Researcher: The target is a sugar permease from Lactobacillales.

Target sequence: MFFNKKKEDIFAPVNGQIIKLENVNDPVFSSKAMGDGFGIEPEENHIYSPIIGKVISVFPTKHAILLETKKGQSVLVHIGIDTVELNGQGIDVHVAEGQKVSEETLLATVDLPFILEQGKQTTVIVAFEDIASIELINNNHVKVHEKLGDL

Starting minibinder sequence: MEKIIYKVISVDPEGNRYEEIFDSFKKVSDYLFEEFGIKLTPEDESVNLQFRVQKEDGQWTVFIFRLKVN

Folding the sequences together gives this model.
Amino acid sequence: MFFNKKKEDIFAPVNGQIIKLENVNDPVFSSKAMGDGFGIEPEENHIYSPIIGKVISVFPTKHAILLETKKGQSVLVHIGIDTVELNGQGIDVHVAEGQKVSEETLLATVDLPFILEQGKQTTVIVAFEDIASIELINNNHVKVHEKLGDL
Amino acid sequence: MEKIIYKVISVDPEGNRYEEIFDSFKKVSDYLFEEFGIKLTPEDESVNLQFRVQKEDGQWTVFIFRLKVN
């Protein structure tokens, strides 16, 4: 317990299949221009925080949420691909700027069928700014709240 | 008082990242118009933004993060 208190855990935000960031179908993320991270193809519509920290901001289009860990690491949770074009439709955000979060905090609910009907991919992307490489414990199917690694 | 900065992250078609920091909305608005042809509205001052923009070398993605410091 005390040996791990300096590290910051990464948690699965939803049940689903992990996608290595380089295989996400968005070159902005797959190039790691926004930092290293991972994608998940969600099996359920409730998206939880991948980290313990606080909400820095919520995009008005609701497709992305900027978080910060307790140590100040910026984390972007990007819901879907090109979902900024939906202007907030299909996504309800349940957190606000300044709110403390943990792996059990619901960030958003997503209408997955609606997003797919609009021709958008539902991949949830978690990117860690200024992190060149992360190591995930599990690169396959994960359960929500499962520890995936640390920063 | 909290200070507001605007962090613009742009990504070119090849995945190269460029970062610019501005201390006013007017500066970021002028920069985005000159570099990308993006026209912001007054309502954009208080929020984060994301655009996809077609340039001669291909498609760019631009994020604007409004950050509080101090």

Modeller: Every structure here, and every gain, loss or lack of change in binding, is computed rather than measured.

Researcher: Does the binder bind the target better with L49D/F63V?

Modeller: No, it is predicted to bind far worse. In the starting design, binder F63 on strand 4 rests against target V28, M34 and F59, while binder L49 on strand 3 only grazes target F59. The variant has no reliable docked position, so its contacts are unknown. Shrinking an aromatic side chain and adding a charge near a hydrophobic surface could both hurt. The starting design remains the baseline.

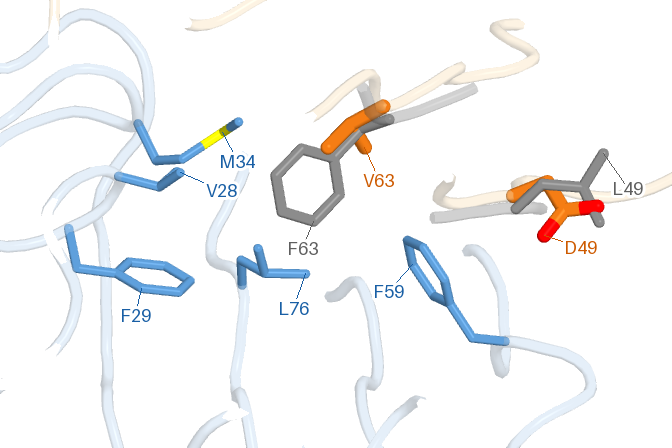
Close-up of L49D/F63V, with old side chains in gray, new ones in orange, and target V28, F29, M34, F59 and L76 in blue. Only one of the repeated predictions is pictured each time, with dashes for its possible hydrogen bonds; the description keeps to bonds found in a majority of the models.

Researcher: How would binding shift if the binder took on N48S?

Modeller: It would probably strengthen. In this binder loop, asparagine hydrogen-bonds to target S57 and leans on target F59. Serine keeps both contacts and adds a backbone hydrogen bond to S57. Elsewhere, binder F63 and F65 reach target L76, and binder R66 forms a salt bridge with target E97. The smaller side chain may let the binder settle closer. N48S joins the baseline.

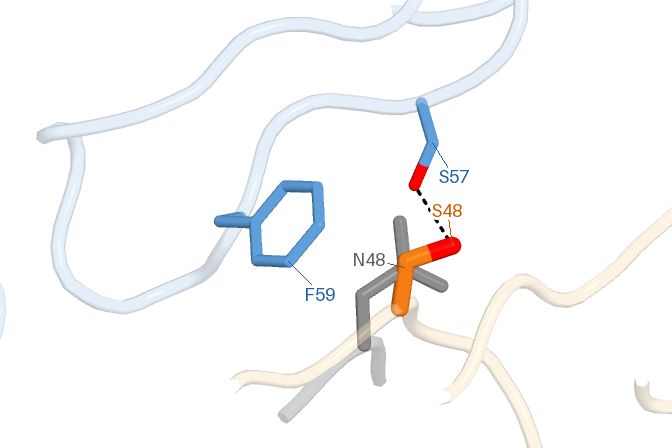
Close-up of N48S with target S57 and F59.

Researcher: True or false: with S48N/R52N, the binder no longer binds as well as the baseline.

Modeller: False; it is predicted to bind about as well. Binder residue 48 reverts and loses its backbone bond, and the contacts with target L76 disappear. On strand 3, binder R52 has salt bridges with target D26 and D82, whereas N52 hydrogen-bonds to target D82 and E85. Since serine is favored over asparagine at 48, R52N may be offsetting the reversion. Neither mutation is carried forward from this variant.

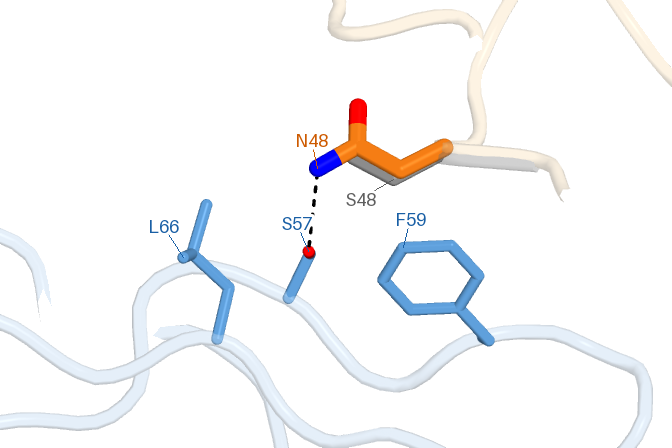
Close-up of S48N with target S57, F59 and L66.

Researcher: Is the F63L variant a stronger binder?

Modeller: No, it is modelled as a far weaker one. In the baseline, binder F63 lies against target M34, F59 and L76. Leucine keeps only M34, and binder Q50 loses its hydrogen bond to target H78. Being hydrophobic seems insufficient here: the broad, flat ring probably fills space that a branched side chain cannot.

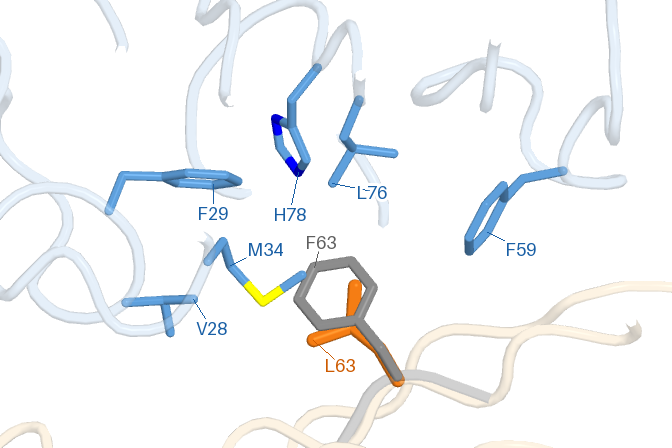
Close-up of F63L with target residues including M34, F59, L76 and H78.

Researcher: True or false: V11L/L49D would cost the binder some of its binding.

Modeller: True, and the predicted loss is large. Binder residue 11 on strand 1 still touches target V28 and A33, and binder residue 49 still touches target P60, so their contacts do not explain it. Binder F63 shifts from target L76 to V28. Extra bulk at 11 or a carboxylate against proline might unsettle the fit, but the two effects cannot be separated.

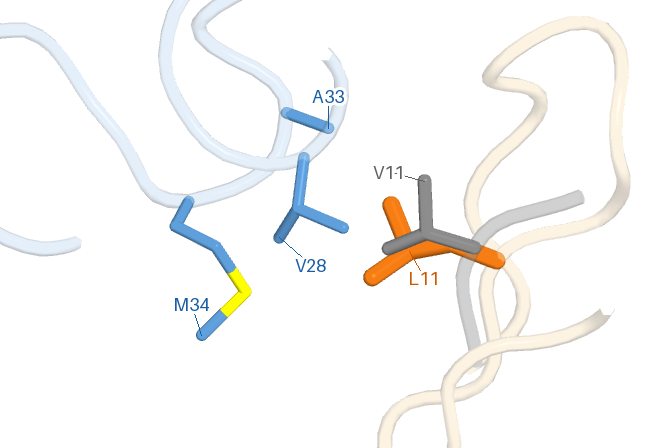
Close-up of V11L with target V28, A33 and M34.

Researcher: Is the variant with F63V alone going to bind the target worse?

Modeller: Yes, far worse, by prediction. Valine still meets target M34 and F59 but no longer reaches L76, and the bond from binder Q50 to target H78 is again missing. As with leucine, a smaller side chain appears to leave this hydrophobic patch underfilled.

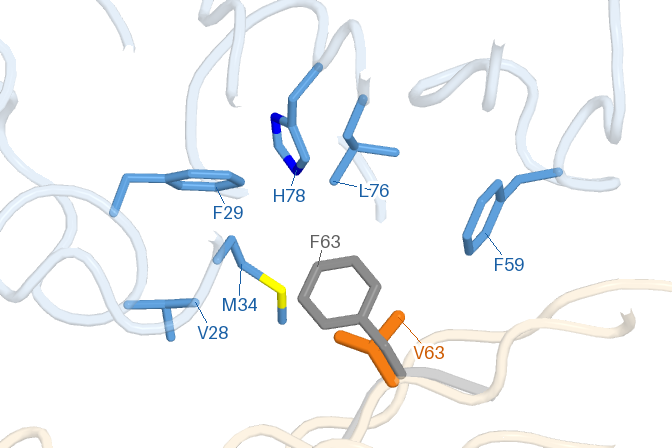
Close-up of F63V with target residues including M34, F59, L76 and H78.

Researcher: Does the binder do better with V47N/Q50V?

Modeller: No, its computed binding is much worse. Binder loop residue 47 contacts target P60 either way. On strand 3, binder Q50 lies against target F59, H63 and V84 and hydrogen-bonds to target H63 and H78. Valine keeps the F59 and V84 contacts but has no polar group for the histidines. That is a plausible cause, though V47N may contribute.

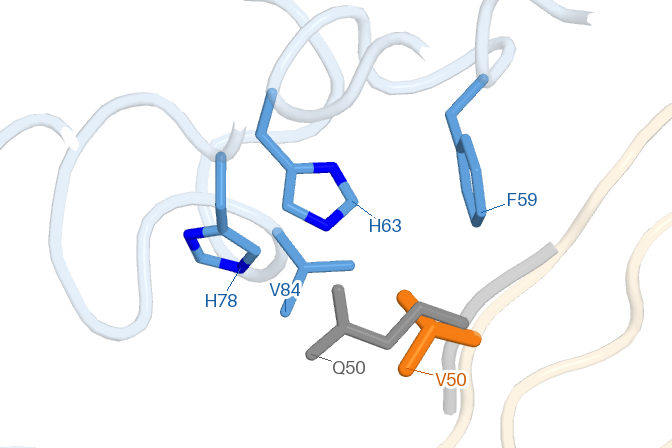
Close-up of Q50V with target F59, H63, H78 and V84.

Researcher: How would binding shift with F63D?

Modeller: It would likely weaken sharply. The ring that covers target M34, F59 and L76 is gone, and the binder can no longer be placed with confidence. Aspartate is short and charged, and burying it among those side chains would probably strip away its water with little in return.

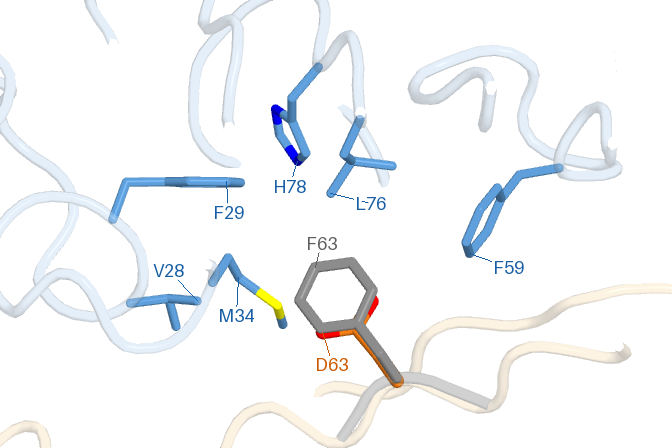
Close-up of F63D with target residues including M34, F59 and L76.

Researcher: True or false: with F65W, the binder falls short of the baseline.

Modeller: False; it is expected to bind about equally well. Binder F65 on strand 4 contacts target M34, F59, L66 and L76. Tryptophan gives up F59, keeps the others and touches target E129. The site seems to accept a larger aromatic ring without rewarding it, so the baseline keeps F65.

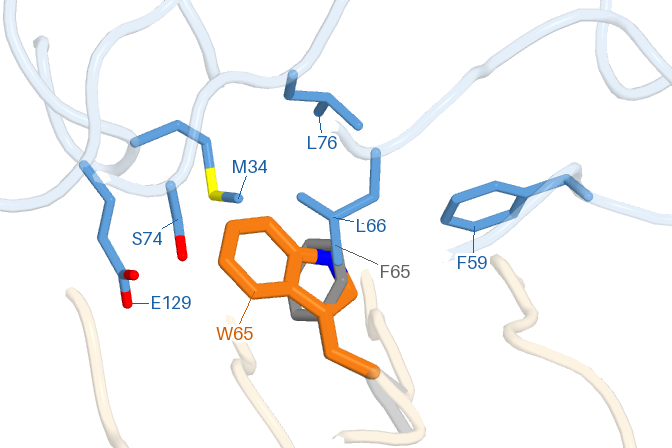
Close-up of F65W with target residues including M34, F59, L66, L76 and E129.

Researcher: Is the F65R/R66Y variant a stronger binder?

Modeller: No, it is predicted to be much weaker. Binder R65 gains a salt bridge with target E129 and still touches target L66, but loses target M34, F59 and L76. Next along the strand, binder Y66 makes a hydrogen bond to target E97 in place of arginine's salt bridge. The new charge pair probably cannot repay the lost hydrophobic contact, although either mutation could be costly.

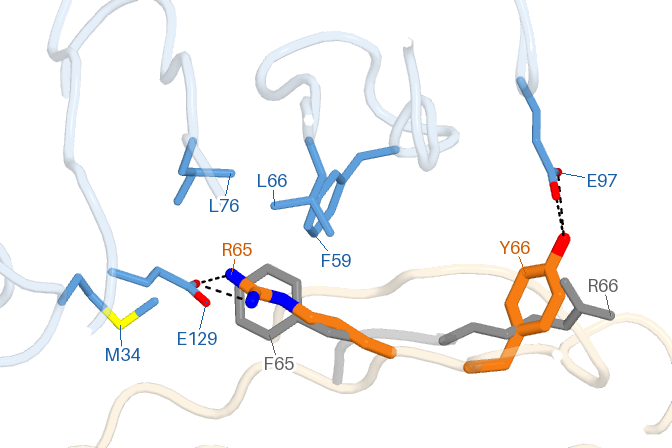
Close-up of F65R/R66Y with target M34, F59, L66, L76, E97 and E129.

Researcher: True or false: S46K/T61Y would cost the binder some binding.

Modeller: True, a great deal of modelled binding is lost. Binder S46 in helix 2 only brushes target E97, and lysine finds no lasting partner. On strand 4, binder T61 touches target V28, and tyrosine adds target P27. Meanwhile, binder F63 trades target L76 for V28. The bulky tyrosine may nudge the binder out of position, but its effect is not isolated.

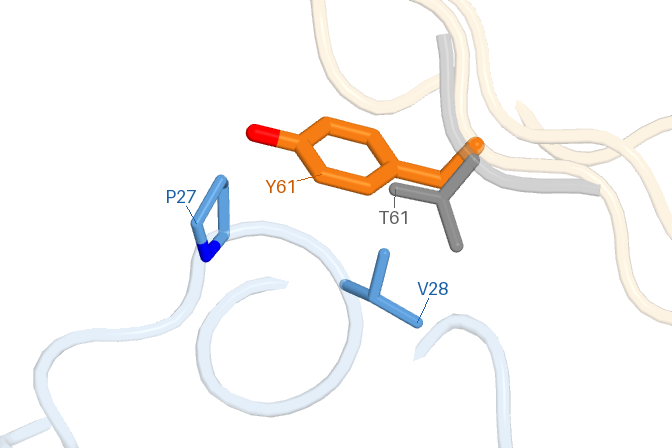
Close-up of T61Y with target P27 and V28.

Researcher: Is the Q50N/T61L variant going to bind worse?

Modeller: Yes, the prediction is far worse, with no trustworthy arrangement of the complex from which to read new contacts. Asparagine keeps the amide of binder Q50 but is one carbon shorter, so it may fail to reach target H63 and H78. Leucine also adds bulk where binder T61 meets target V28. Either could be responsible.

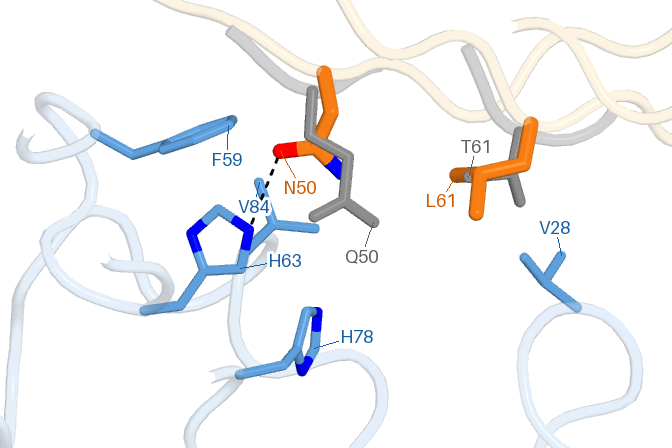
Close-up of Q50N/T61L with target V28, F59, H63, H78 and V84.

Researcher: Does the binder bind better with S48T?

Modeller: No, it is expected to bind far worse. Like serine, threonine hydrogen-bonds to target S57 and touches target F59, but the backbone bond is lost. Binder L49 also parts from target P60, binder Q50 from target H78, and binder F63 from target L76. The added methyl group may crowd the loop, consistent with serine also being favored over the larger asparagine.

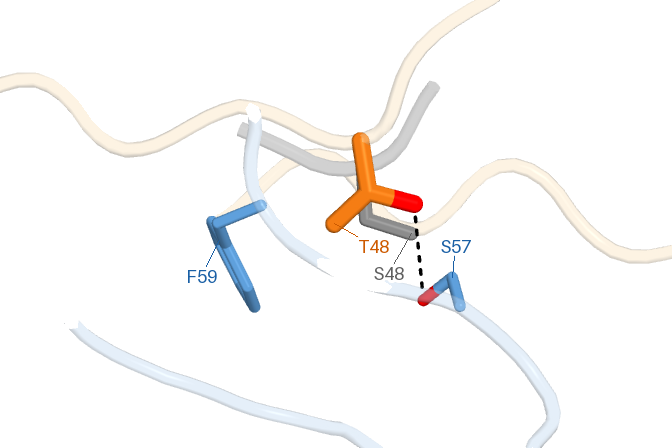
Close-up of S48T with target S57 and F59.

Researcher: How would binding shift if the binder took on R52N/Q59K?

Modeller: It would probably strengthen. Binder residue 52 exchanges its salt bridges with target D26 and D82 for hydrogen bonds to target D82 and E85. On strand 4, binder Q59 has no stable partner, whereas K59 forms a salt bridge with target D82. The pair seems to suit this acidic patch, with asparagine donating hydrogen bonds and lysine replacing the positive charge. Both mutations join N48S in the baseline.

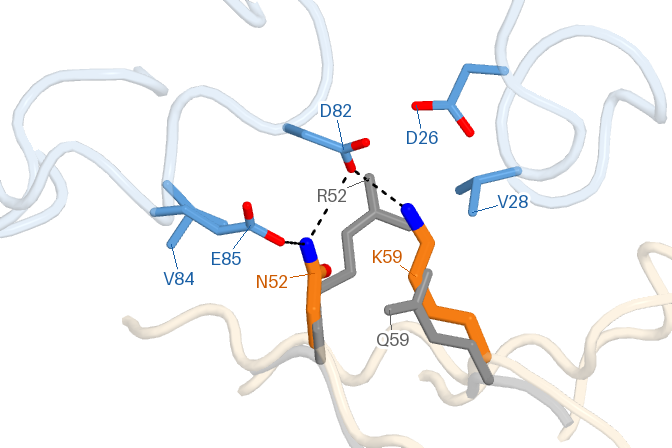
Close-up of R52N/Q59K with target residues including D26, D82 and E85.

Researcher: True or false: with L49F/Q50T, the binder no longer binds as well as this baseline.

Modeller: True, it is predicted to bind far less well. Binder F49 touches target P60 just as leucine does. Binder T50 keeps a hydrogen bond to target H63 but loses the one to H78, along with glutamine's packing against target F59, H63 and V84. Threonine is probably too short to span this site, though the larger ring at 49 may share the blame.

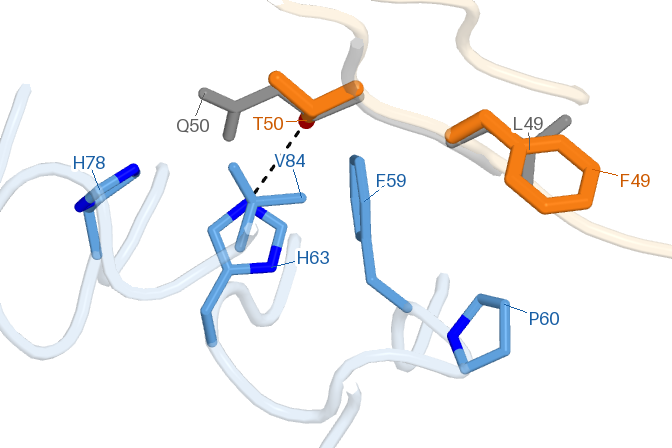
Close-up of L49F/Q50T with target F59, P60, H63, H78 and V84.

Researcher: Is the F63H variant a stronger binder?

Modeller: No, its computed binding is far weaker. In the current baseline, binder F63 contacts target M34, F59, L76 and H78. Histidine retains only M34 and F59, and binder R17 loses its salt bridge with target E129. Histidine offers a flat ring, but a smaller and more polar one, which apparently suits this hydrophobic patch poorly.

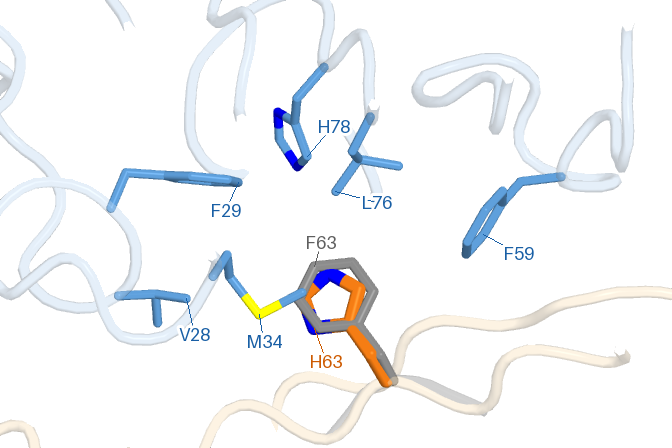
Close-up of F63H with target residues including M34, F59, L76 and H78.

Researcher: True or false: K7R/K59T would cost the binder some of its binding.

Modeller: True, predicted binding drops. On strand 1, binder residue 7 forms a salt bridge with target E129 as either lysine or arginine. Binder T59 loses lysine's bridge to target D82 and makes no consistent contact in its place. That lost charge pair is the likelier cause, though K7R cannot be ruled out. The baseline stands.

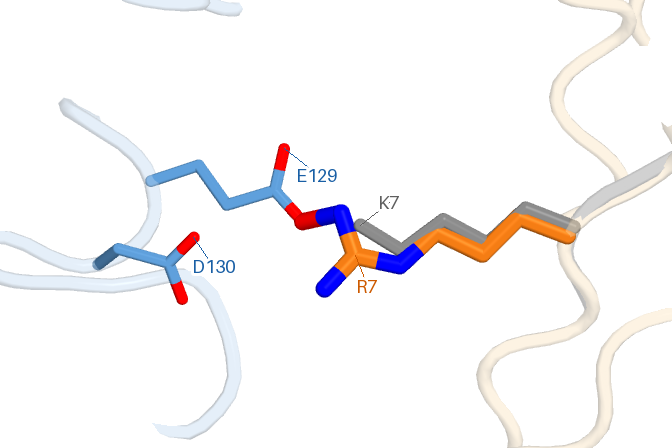
Close-up of K7R with target E129 and D130.

Researcher: Which design comes out best overall?

Modeller: The one carrying N48S/R52N/Q59K. It is predicted to bind far better than the starting design, and its interface is modelled with confidence.

Final sequence: MEKIIYKVISVDPEGNRYEEIFDSFKKVSDYLFEEFGIKLTPEDESVSLQFNVQKEDGKWTVFIFRLKVN

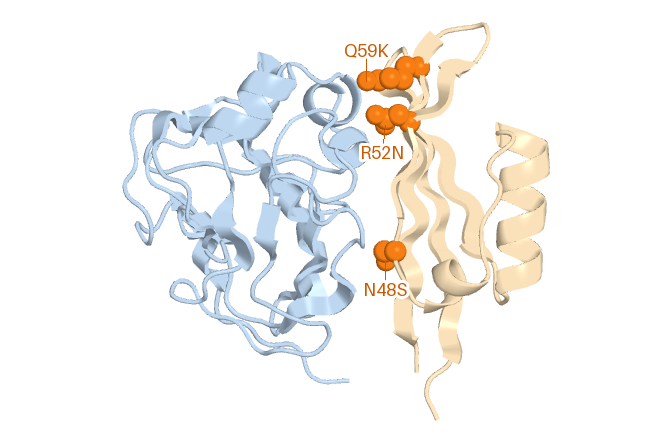
The whole final complex, with the target in pale blue, the binder in pale orange, and the side chains changed by N48S/R52N/Q59K as orange spheres.

Researcher: What does this target want from a binder?

Modeller: The predictions favor an aromatic center on strand 4, covering target M34, F59, L66 and L76. At binder position 63 they prefer phenylalanine by a wide margin over leucine, valine, histidine or aspartate, while position 65 accepts phenylalanine or tryptophan.

Around that center, they favor polar side chains of a particular size. A small serine at binder position 48 fits against target S57, and glutamine at 50 reaches target H63 and H78, although every replacement of that glutamine comes with a second mutation. Binder N52 and K59 together offer hydrogen bonds and a positive charge to the acidic patch at target D82 and E85. The best design also keeps binder K7 and R17 paired with target E129, binder K68 with target E97, and the compact binder V11 and T61 against target V28.

The predictions argue against shrinking binder F63, making it polar, or enlarging S48. With less certainty, because the evidence comes from paired mutations, they also disfavor shortening binder Q50, placing a charge at 49 or 65, adding bulk at 11 or 61, and removing the charge of K59.